# Minibinder design against bacterial S-adenosylmethionine decarboxylase proenzyme

Target sequence: MESESGKLNALLDLVLIDLYECDRERLVDAELIRQGMLEAAELMGAEVIGDSFHTFEPWGVSGTVTIAESHLAVHTWPEYNFAAVTFETCGRHMNHEKAWAHLIRFFRAKKPKVSHQKRGFMELANIEFACKQEVG

Starting binder: GEDERETLDQIHLIAFAYLALEAGEKEALELRAAFEKNKADPRRAIQAMIAIAEKYLGDKDRYLADYLRDQLENFQ

Here is the predicted structure of the unmutated complex.
């Protein structure tokens, strides 16, 4: 809990969610995965701008959800029963925890791992321009 | 071998978030209190969290308790 007292803030907050030992059937259907990712965005309180999801050959899904604060991304490997999910946000207070807990349940991952990384550390004076939350 | 504290903190983070989603914030805070009371002993901390998960989720959602039981294998 190192930066609560600090005035130095990151421009971006990455949450990396590795979902091991998923149910394979949850990893193959792009439309179902799209819906699960959109639900995660809602739980974060994010304003969704759009999304794009694709099925790989021979299988697996890759997709993104564009939100006002940045992006959510997913890539699945059904052959390994694995999904990788990334939340990238601009460091505003957002409830990431409910969102990735939802995805843990959605994918039925038995061995989830969650890690965080912060990027773009800046002095407080520069922060006012770091995050645009308006949508056109 | 690994840093047991970091592993235990990850387990607590996942458990707290899951319980907050499936049961509610008040229930998740109870889980956190049980964790904090016992965290000097990782196995006791995990067992305390299992008890809270069973209390609030029971048979209708066994995921969290099963996840926590599996994590006991990481600690002696």
């Amino acid at each position: 809990m190192e930066s609560e007292s600090g005035k130095l803030n990151a421009l971006l907050d990455l949450v990396l969610i590795d979902l091991y030992e998923c149910d394979r059937e949850r990893l193959v259907d792009a439309e179902l995965i799209r819906q699960g990712m959109l639900e995660a965005a809602e739980l974060m309180g994010a304003e969704v701008i759009g999304d794009s999801f694709h099925t790989f050959e021979p299988w697996g899904v890759s997709g993104t959800v564009t939100i006002a604060e940045s992006h959510l991304a997913v890539h699945t490997w059904p052959e390994y029963n694995f999904a990788a999910v990334t939340f990238e946000t601009c460091g505003r207070h957002m409830n990431h925890e409910k969102a990735w807990a939802h995805l843990i349940r959605f994918f039925r991952a038995k061995k989830p791992k969650v890690s965080h990384q912060k990027r773009g550390f800046m002095e407080l004076a520069n922060i006012e321009f770091a995050c645009k939350q308006e949508v056109g | 071998g690994e840093d047991e504290r970091e592993t235990l903190d990850q387990i607590h983070l996942i458990a707290f978030a899951y319980l907050a989603l499936e049961a509610g914030e008040k229930e998740a805070l109870e889980l956190r209190a049980a964790f904090e009371k016992n965290k000097a002993d990782p196995r006791r901390a995990i067992q305390a969290m299992i008890a809270i998960a069973e209390k609030y989720l029971g048979d209708k959602d066994r995921y969290l308790a099963d996840y926590l039981r599996d994590q006991l294998e990481n600690f002696q």

Every structure here was modeled, and every binding outcome is a prediction from those models, not a measurement.

## Helix 1 along the target's helix and strand

The first mutant carried A17T in binder helix 1, and predicted affinity decreased sharply. Ala17 had rested against target Glu97 and Trp100, whereas the threonine mutant could not be placed reliably. A branched side chain probably needed more room than this spot offered.

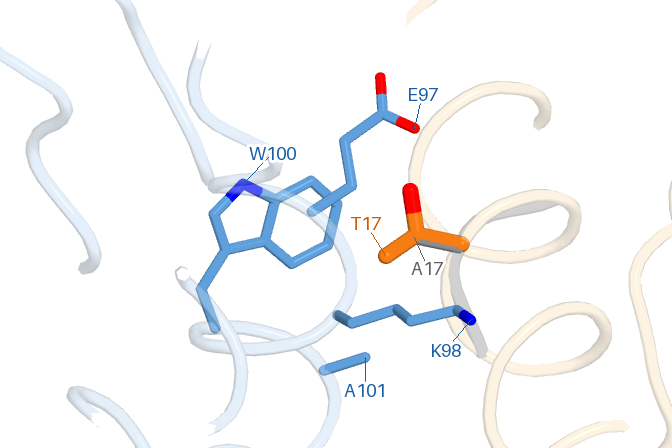
A17T overlaid on the earlier design's pose, with the old side chain gray, the new one orange, and target Glu97, Lys98, Trp100 and Ala101 blue. These views use one predicted model apiece and draw its polar contacts as dashes; the description keeps to bonds found in a majority of the models.

With Y18D at the next position, predicted affinity increased greatly. Tyrosine had leaned on target Arg105, while aspartate formed a salt bridge with it, suggesting that an opposite charge suited the arginine better than a ring. Binder Tyr63 also reached Arg105, and binder Asp70 lost its salt bridge to target Lys111. This mutant became the working design.

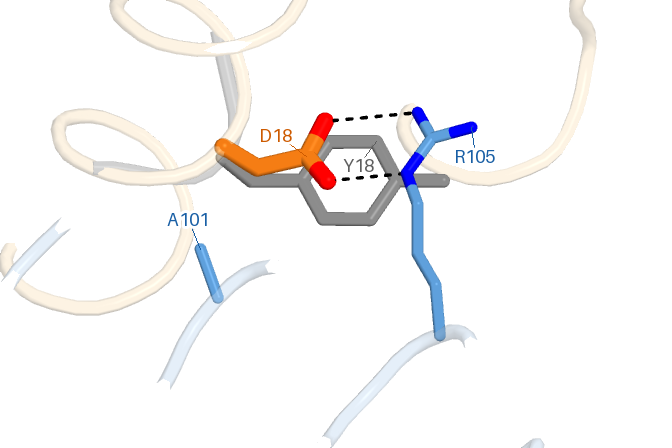
Y18D with target Ala101 and Arg105.

L13F, also in helix 1, was expected to hurt. Leucine had touched target Trp100 and Val114, and phenylalanine added Glu97 and His116 to these. The wider contact did not explain the decline, though the ring may have fitted awkwardly. Leu13 stayed.

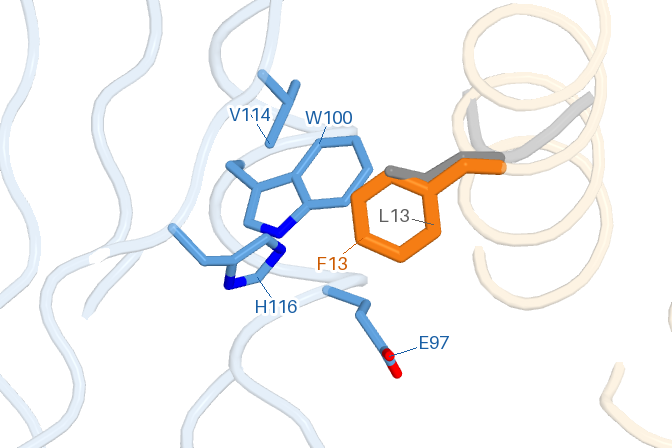
L13F among target Glu97, Trp100, Val114 and His116.

The Q10E mutant was expected to be a weaker binder and was dropped. Binder Gln10 had lain against target Lys113 and Val114 and hydrogen-bonded to the Val114 backbone. Glutamate still touched Val114 but lost the bond, plausibly because it lacks the amide's hydrogen donor. Binder Leu13 and Ala17 also lost contact with target Trp100.

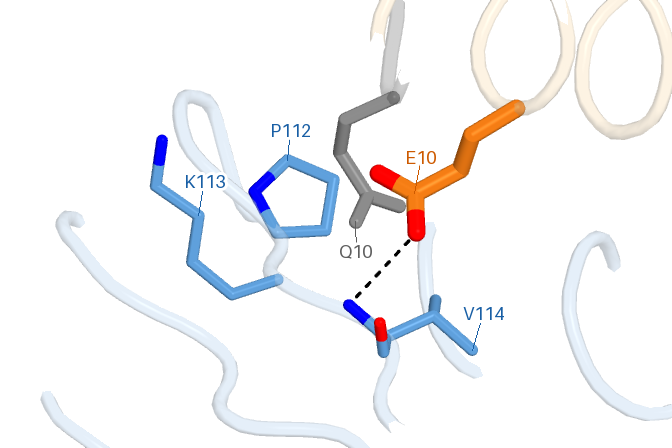
Q10E beside target Pro112, Lys113 and Val114.

Predicted affinity decreased steeply with D18W, so Asp18 remained. The mutation removed the charge that had paired with target Arg105, and no dependable complex emerged. The indole's bulk may have added to the cost.

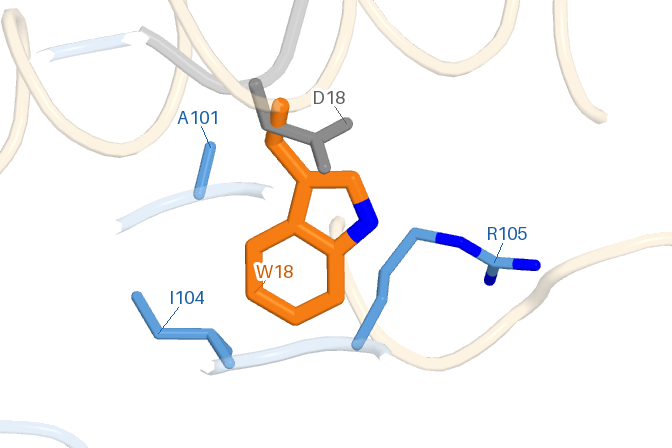
D18W with target Ala101, Ile104 and Arg105.

Together, I14T in helix 1 and D61G in a binder loop were expected to hurt badly. Ile14 had nestled among target Trp100, Ile104, Pro112 and Val114, and Asp61 had formed another salt bridge to target Arg105. The mutant had no convincing binding position and was discarded. Reduced hydrophobic packing, the missing charge or both could have been responsible.

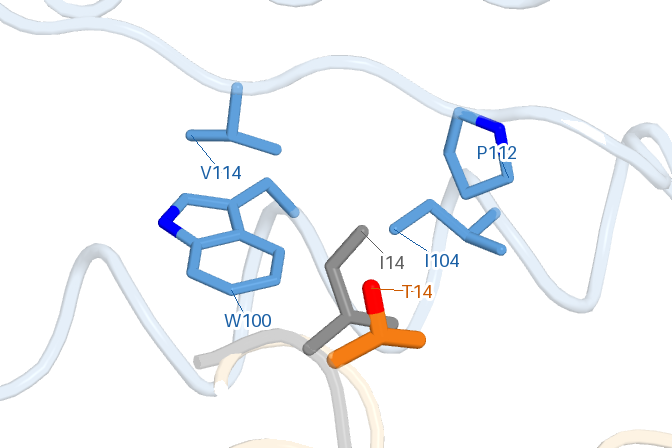
I14T among target Trp100, Ile104, Pro112 and Val114.

L13E was expected to give a much stronger binder, and it joined the working design. Glutamate kept leucine's contact with target Trp100, gave up Val114, and both touched and hydrogen-bonded to His116. Since phenylalanine had also reached His116 without benefit, the polar bond seemed the likelier source of the gain.

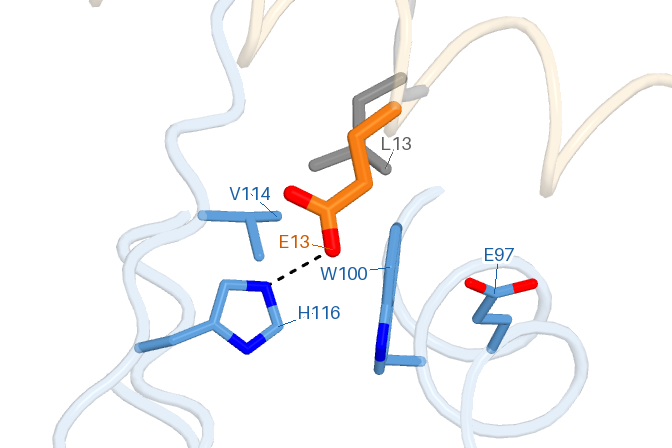
L13E with target Glu97, Trp100, Val114 and His116.

## The periphery of helices 1 and 2

D3E, near the start of helix 1, left predicted affinity essentially unchanged. Neither acid made a lasting contact with the target, so the extra length apparently had nothing to reach. Asp3 was retained.

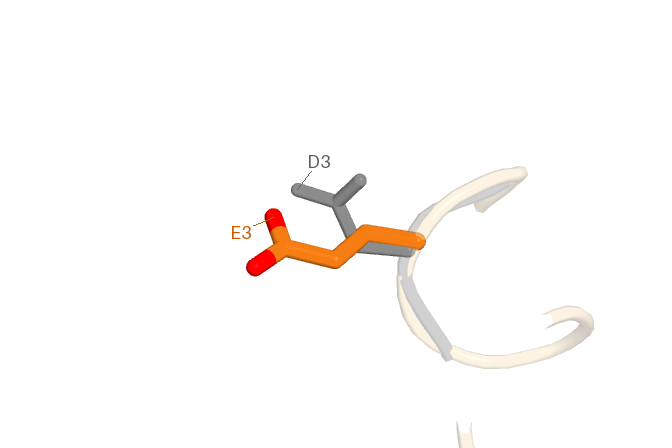
D3E, with no target residue near enough to draw.

The pairing of F16L in helix 1 with E25G in helix 2 was expected neither to help nor to hurt. Neither residue at position 16 engaged the target steadily, and glycine removed only a glancing contact between Glu25 and target Lys98. Neither mutation was carried forward.

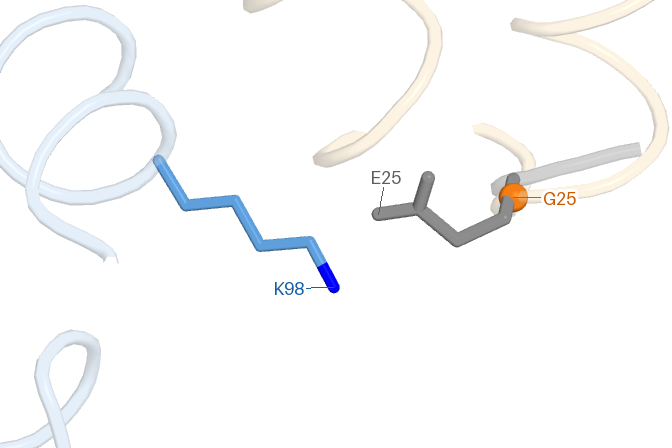
E25G near target Lys98.

## The end of helix 1 and the helix 4 flank

For L21W, late in helix 1, predicted affinity decreased drastically. Leucine had sat among target Leu43, Lys98, Ala101 and His102, but with tryptophan the binder's placement became uncertain. The site was probably too small for an indole, and Leu21 was kept.

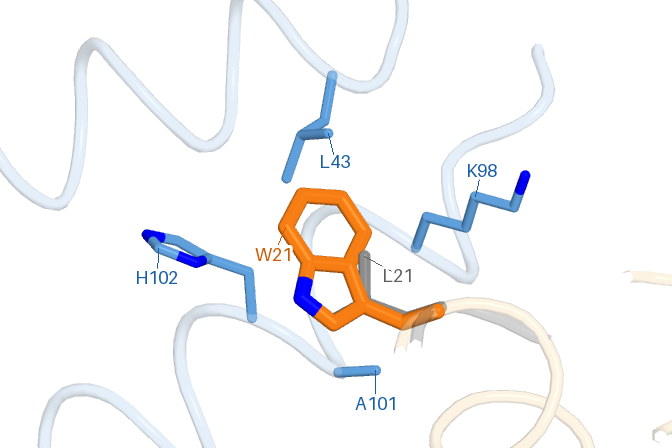
L21W overlaid on the earlier design's pose, with target Leu43, Lys98, Ala101 and His102.

The neighboring mutation E22Q made no appreciable difference to predicted affinity and was not adopted. Glutamine lay against target Arg105 as glutamate had, but without the salt bridge. That bridge may have been dispensable because binder Asp18 already paired with the arginine.

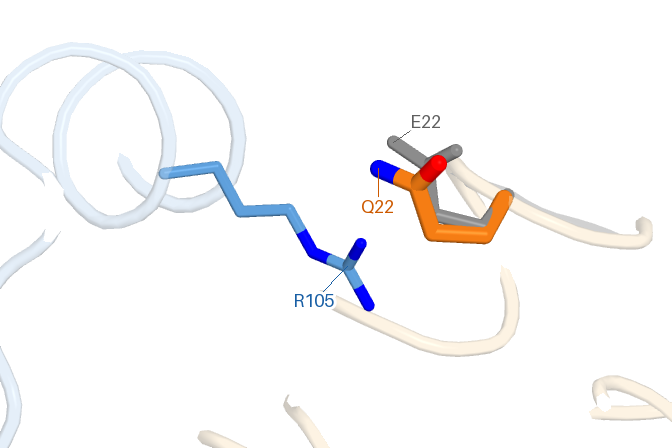
E22Q beside target Arg105.

In helix 4, Y67E was expected to hurt. Tyrosine had covered target Pro112, while glutamate touched Lys110 instead, without forming a salt bridge. Aromatic rings pack well against proline, and the new contact was probably a poor substitute. The working design kept Tyr67.

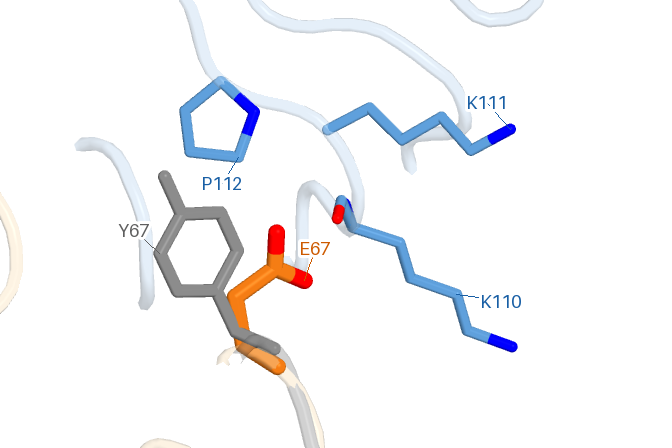
Y67E with target Lys110, Lys111 and Pro112.

When A20L and E22M were combined in helix 1, predicted affinity increased, and both entered the working design. Ala20 had only grazed target Lys98, whereas leucine settled against it. Methionine preserved the contact with target Arg105 while giving up the salt bridge. Both nonpolar side chains may have suited the long hydrocarbon stems of these basic residues, but neither mutation was tried alone.

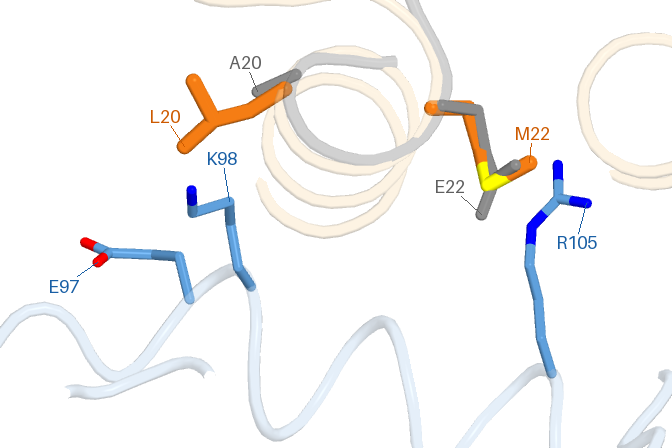
A20L and E22M with target Glu97, Lys98 and Arg105.

## The helix-to-helix face

A17N was expected to make a far weaker binder and was set aside. Asparagine retained alanine's contact with target Glu97 but lost Trp100. Binder Ile14 and Tyr63 picked up target Ile104 and Arg108, respectively, while the bridge from binder Asp70 to target Lys111, present again in the working design, disappeared. As with threonine, a larger and more polar residue seemed to fit poorly here.

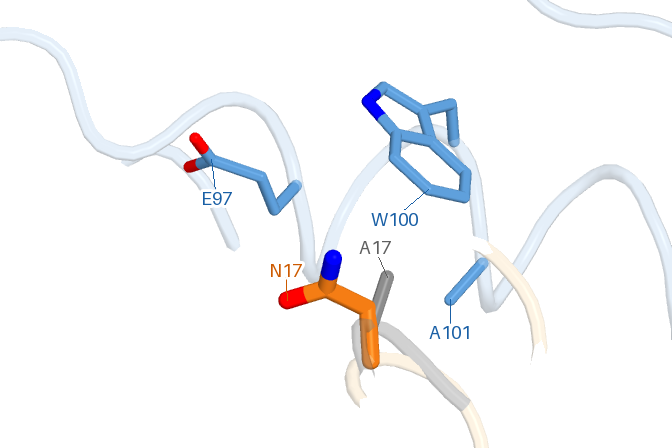
A17N against target Glu97, Trp100 and Ala101.

With A17Y and D18E together, predicted affinity decreased markedly, and neither was kept. Tyr17 touched target Glu97 and Lys98 but no longer Trp100. Glu18 maintained the salt bridge to target Arg105 and added contact with Ala101. Meanwhile, binder Glu13 lost its hold on target His116 and lay near the like charge of Glu97. Crowding at position 17 would fit the earlier mutants, although D18E may have contributed.

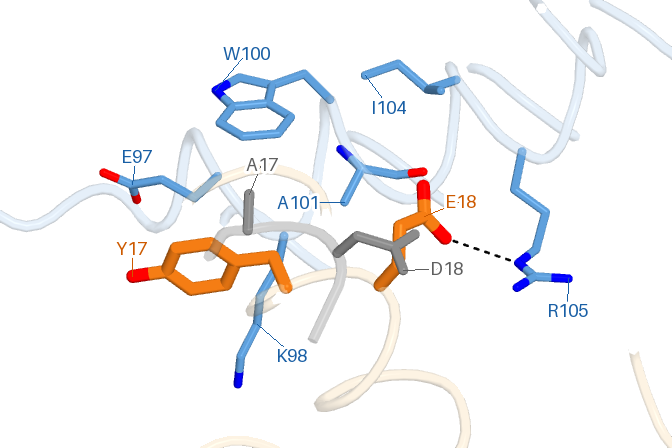
A17Y and D18E with target Glu97, Lys98, Trp100, Ala101, Ile104 and Arg105.

D18N was expected to hurt, so aspartate stayed. The salt bridge to target Arg105 gave way to a hydrogen bond. Because the two side chains are almost the same shape, this pointed to a role for the negative charge itself.

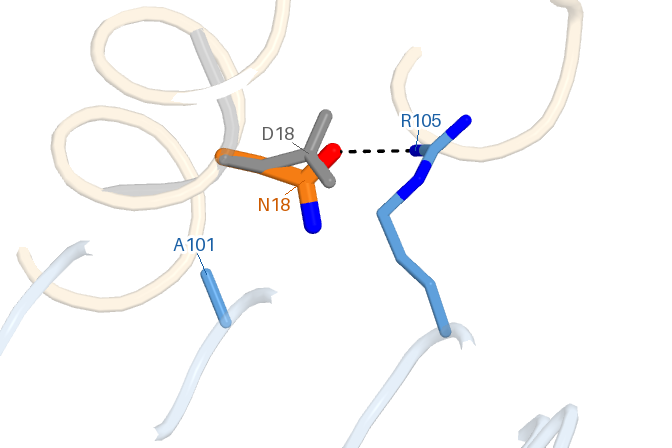
D18N near target Ala101 and Arg105.

Predicted affinity decreased with L21I, which was not retained. Isoleucine still met target Lys98, Ala101 and His102 but lost leucine's contact with Leu43. Branching closer to the backbone probably left it less able to fill the site.

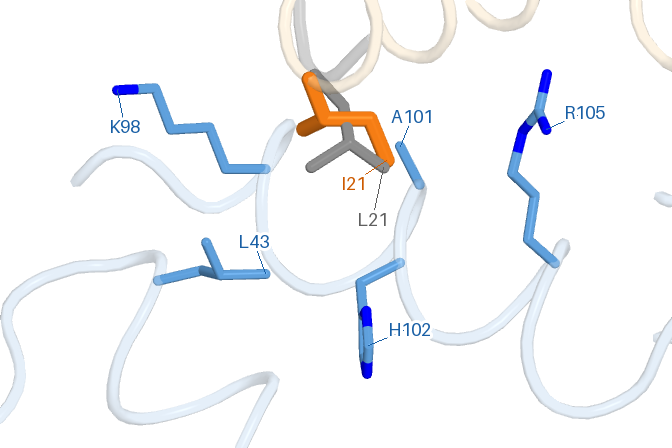
L21I among target Leu43, Lys98, Ala101, His102 and Arg105.

## The whole interface

The best design carried L13E, Y18D, A20L and E22M. Its interface was modeled with confidence, and it was expected to be a much stronger binder than the starting design.

Final binder: GEDERETLDQIHEIAFADLLLMAGEKEALELRAAFEKNKADPRRAIQAMIAIAEKYLGDKDRYLADYLRDQLENFQ

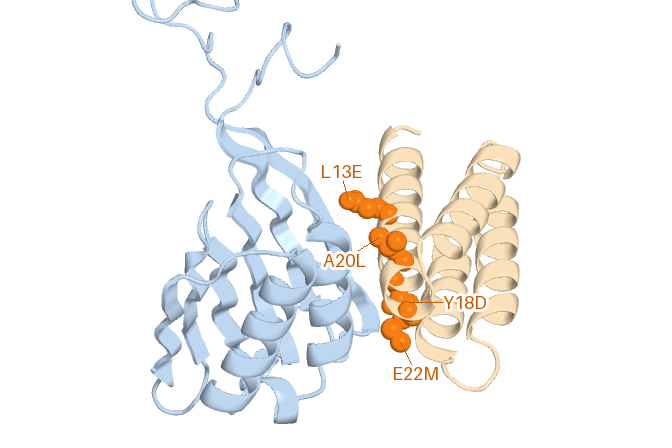
The final complex, with the target pale blue, the binder pale orange, and side chains that differ from the start as orange spheres.

The predictions favored a binder whose helix 1 combined close nonpolar packing with specific polar partners. The packing came from Ile14 on target Trp100, Pro112 and Val114, a small Ala17 against Glu97 and Trp100, and Leu21 reaching Leu43. The polar partners were an amide at binder position 10 for the target's Val114 backbone, glutamate at 13 for His116, and aspartate at 18 for Arg105.

Around these, binder Leu20 and Met22 were favored as a pair against target Lys98 and Arg105, and a ring at position 67 was preferred to an acid beside target Pro112. Binder Asp61, Tyr63 and Asp70 also contacted the target, though their individual worth was not isolated.

The predictions argued against enlarging binder position 17, putting aromatic rings at 13 or 18, neutralizing 18, making 10 acidic, or replacing Leu21 with a bulkier or differently branched residue. Changes at the peripheral positions 3, 16 and 25 were expected to matter little.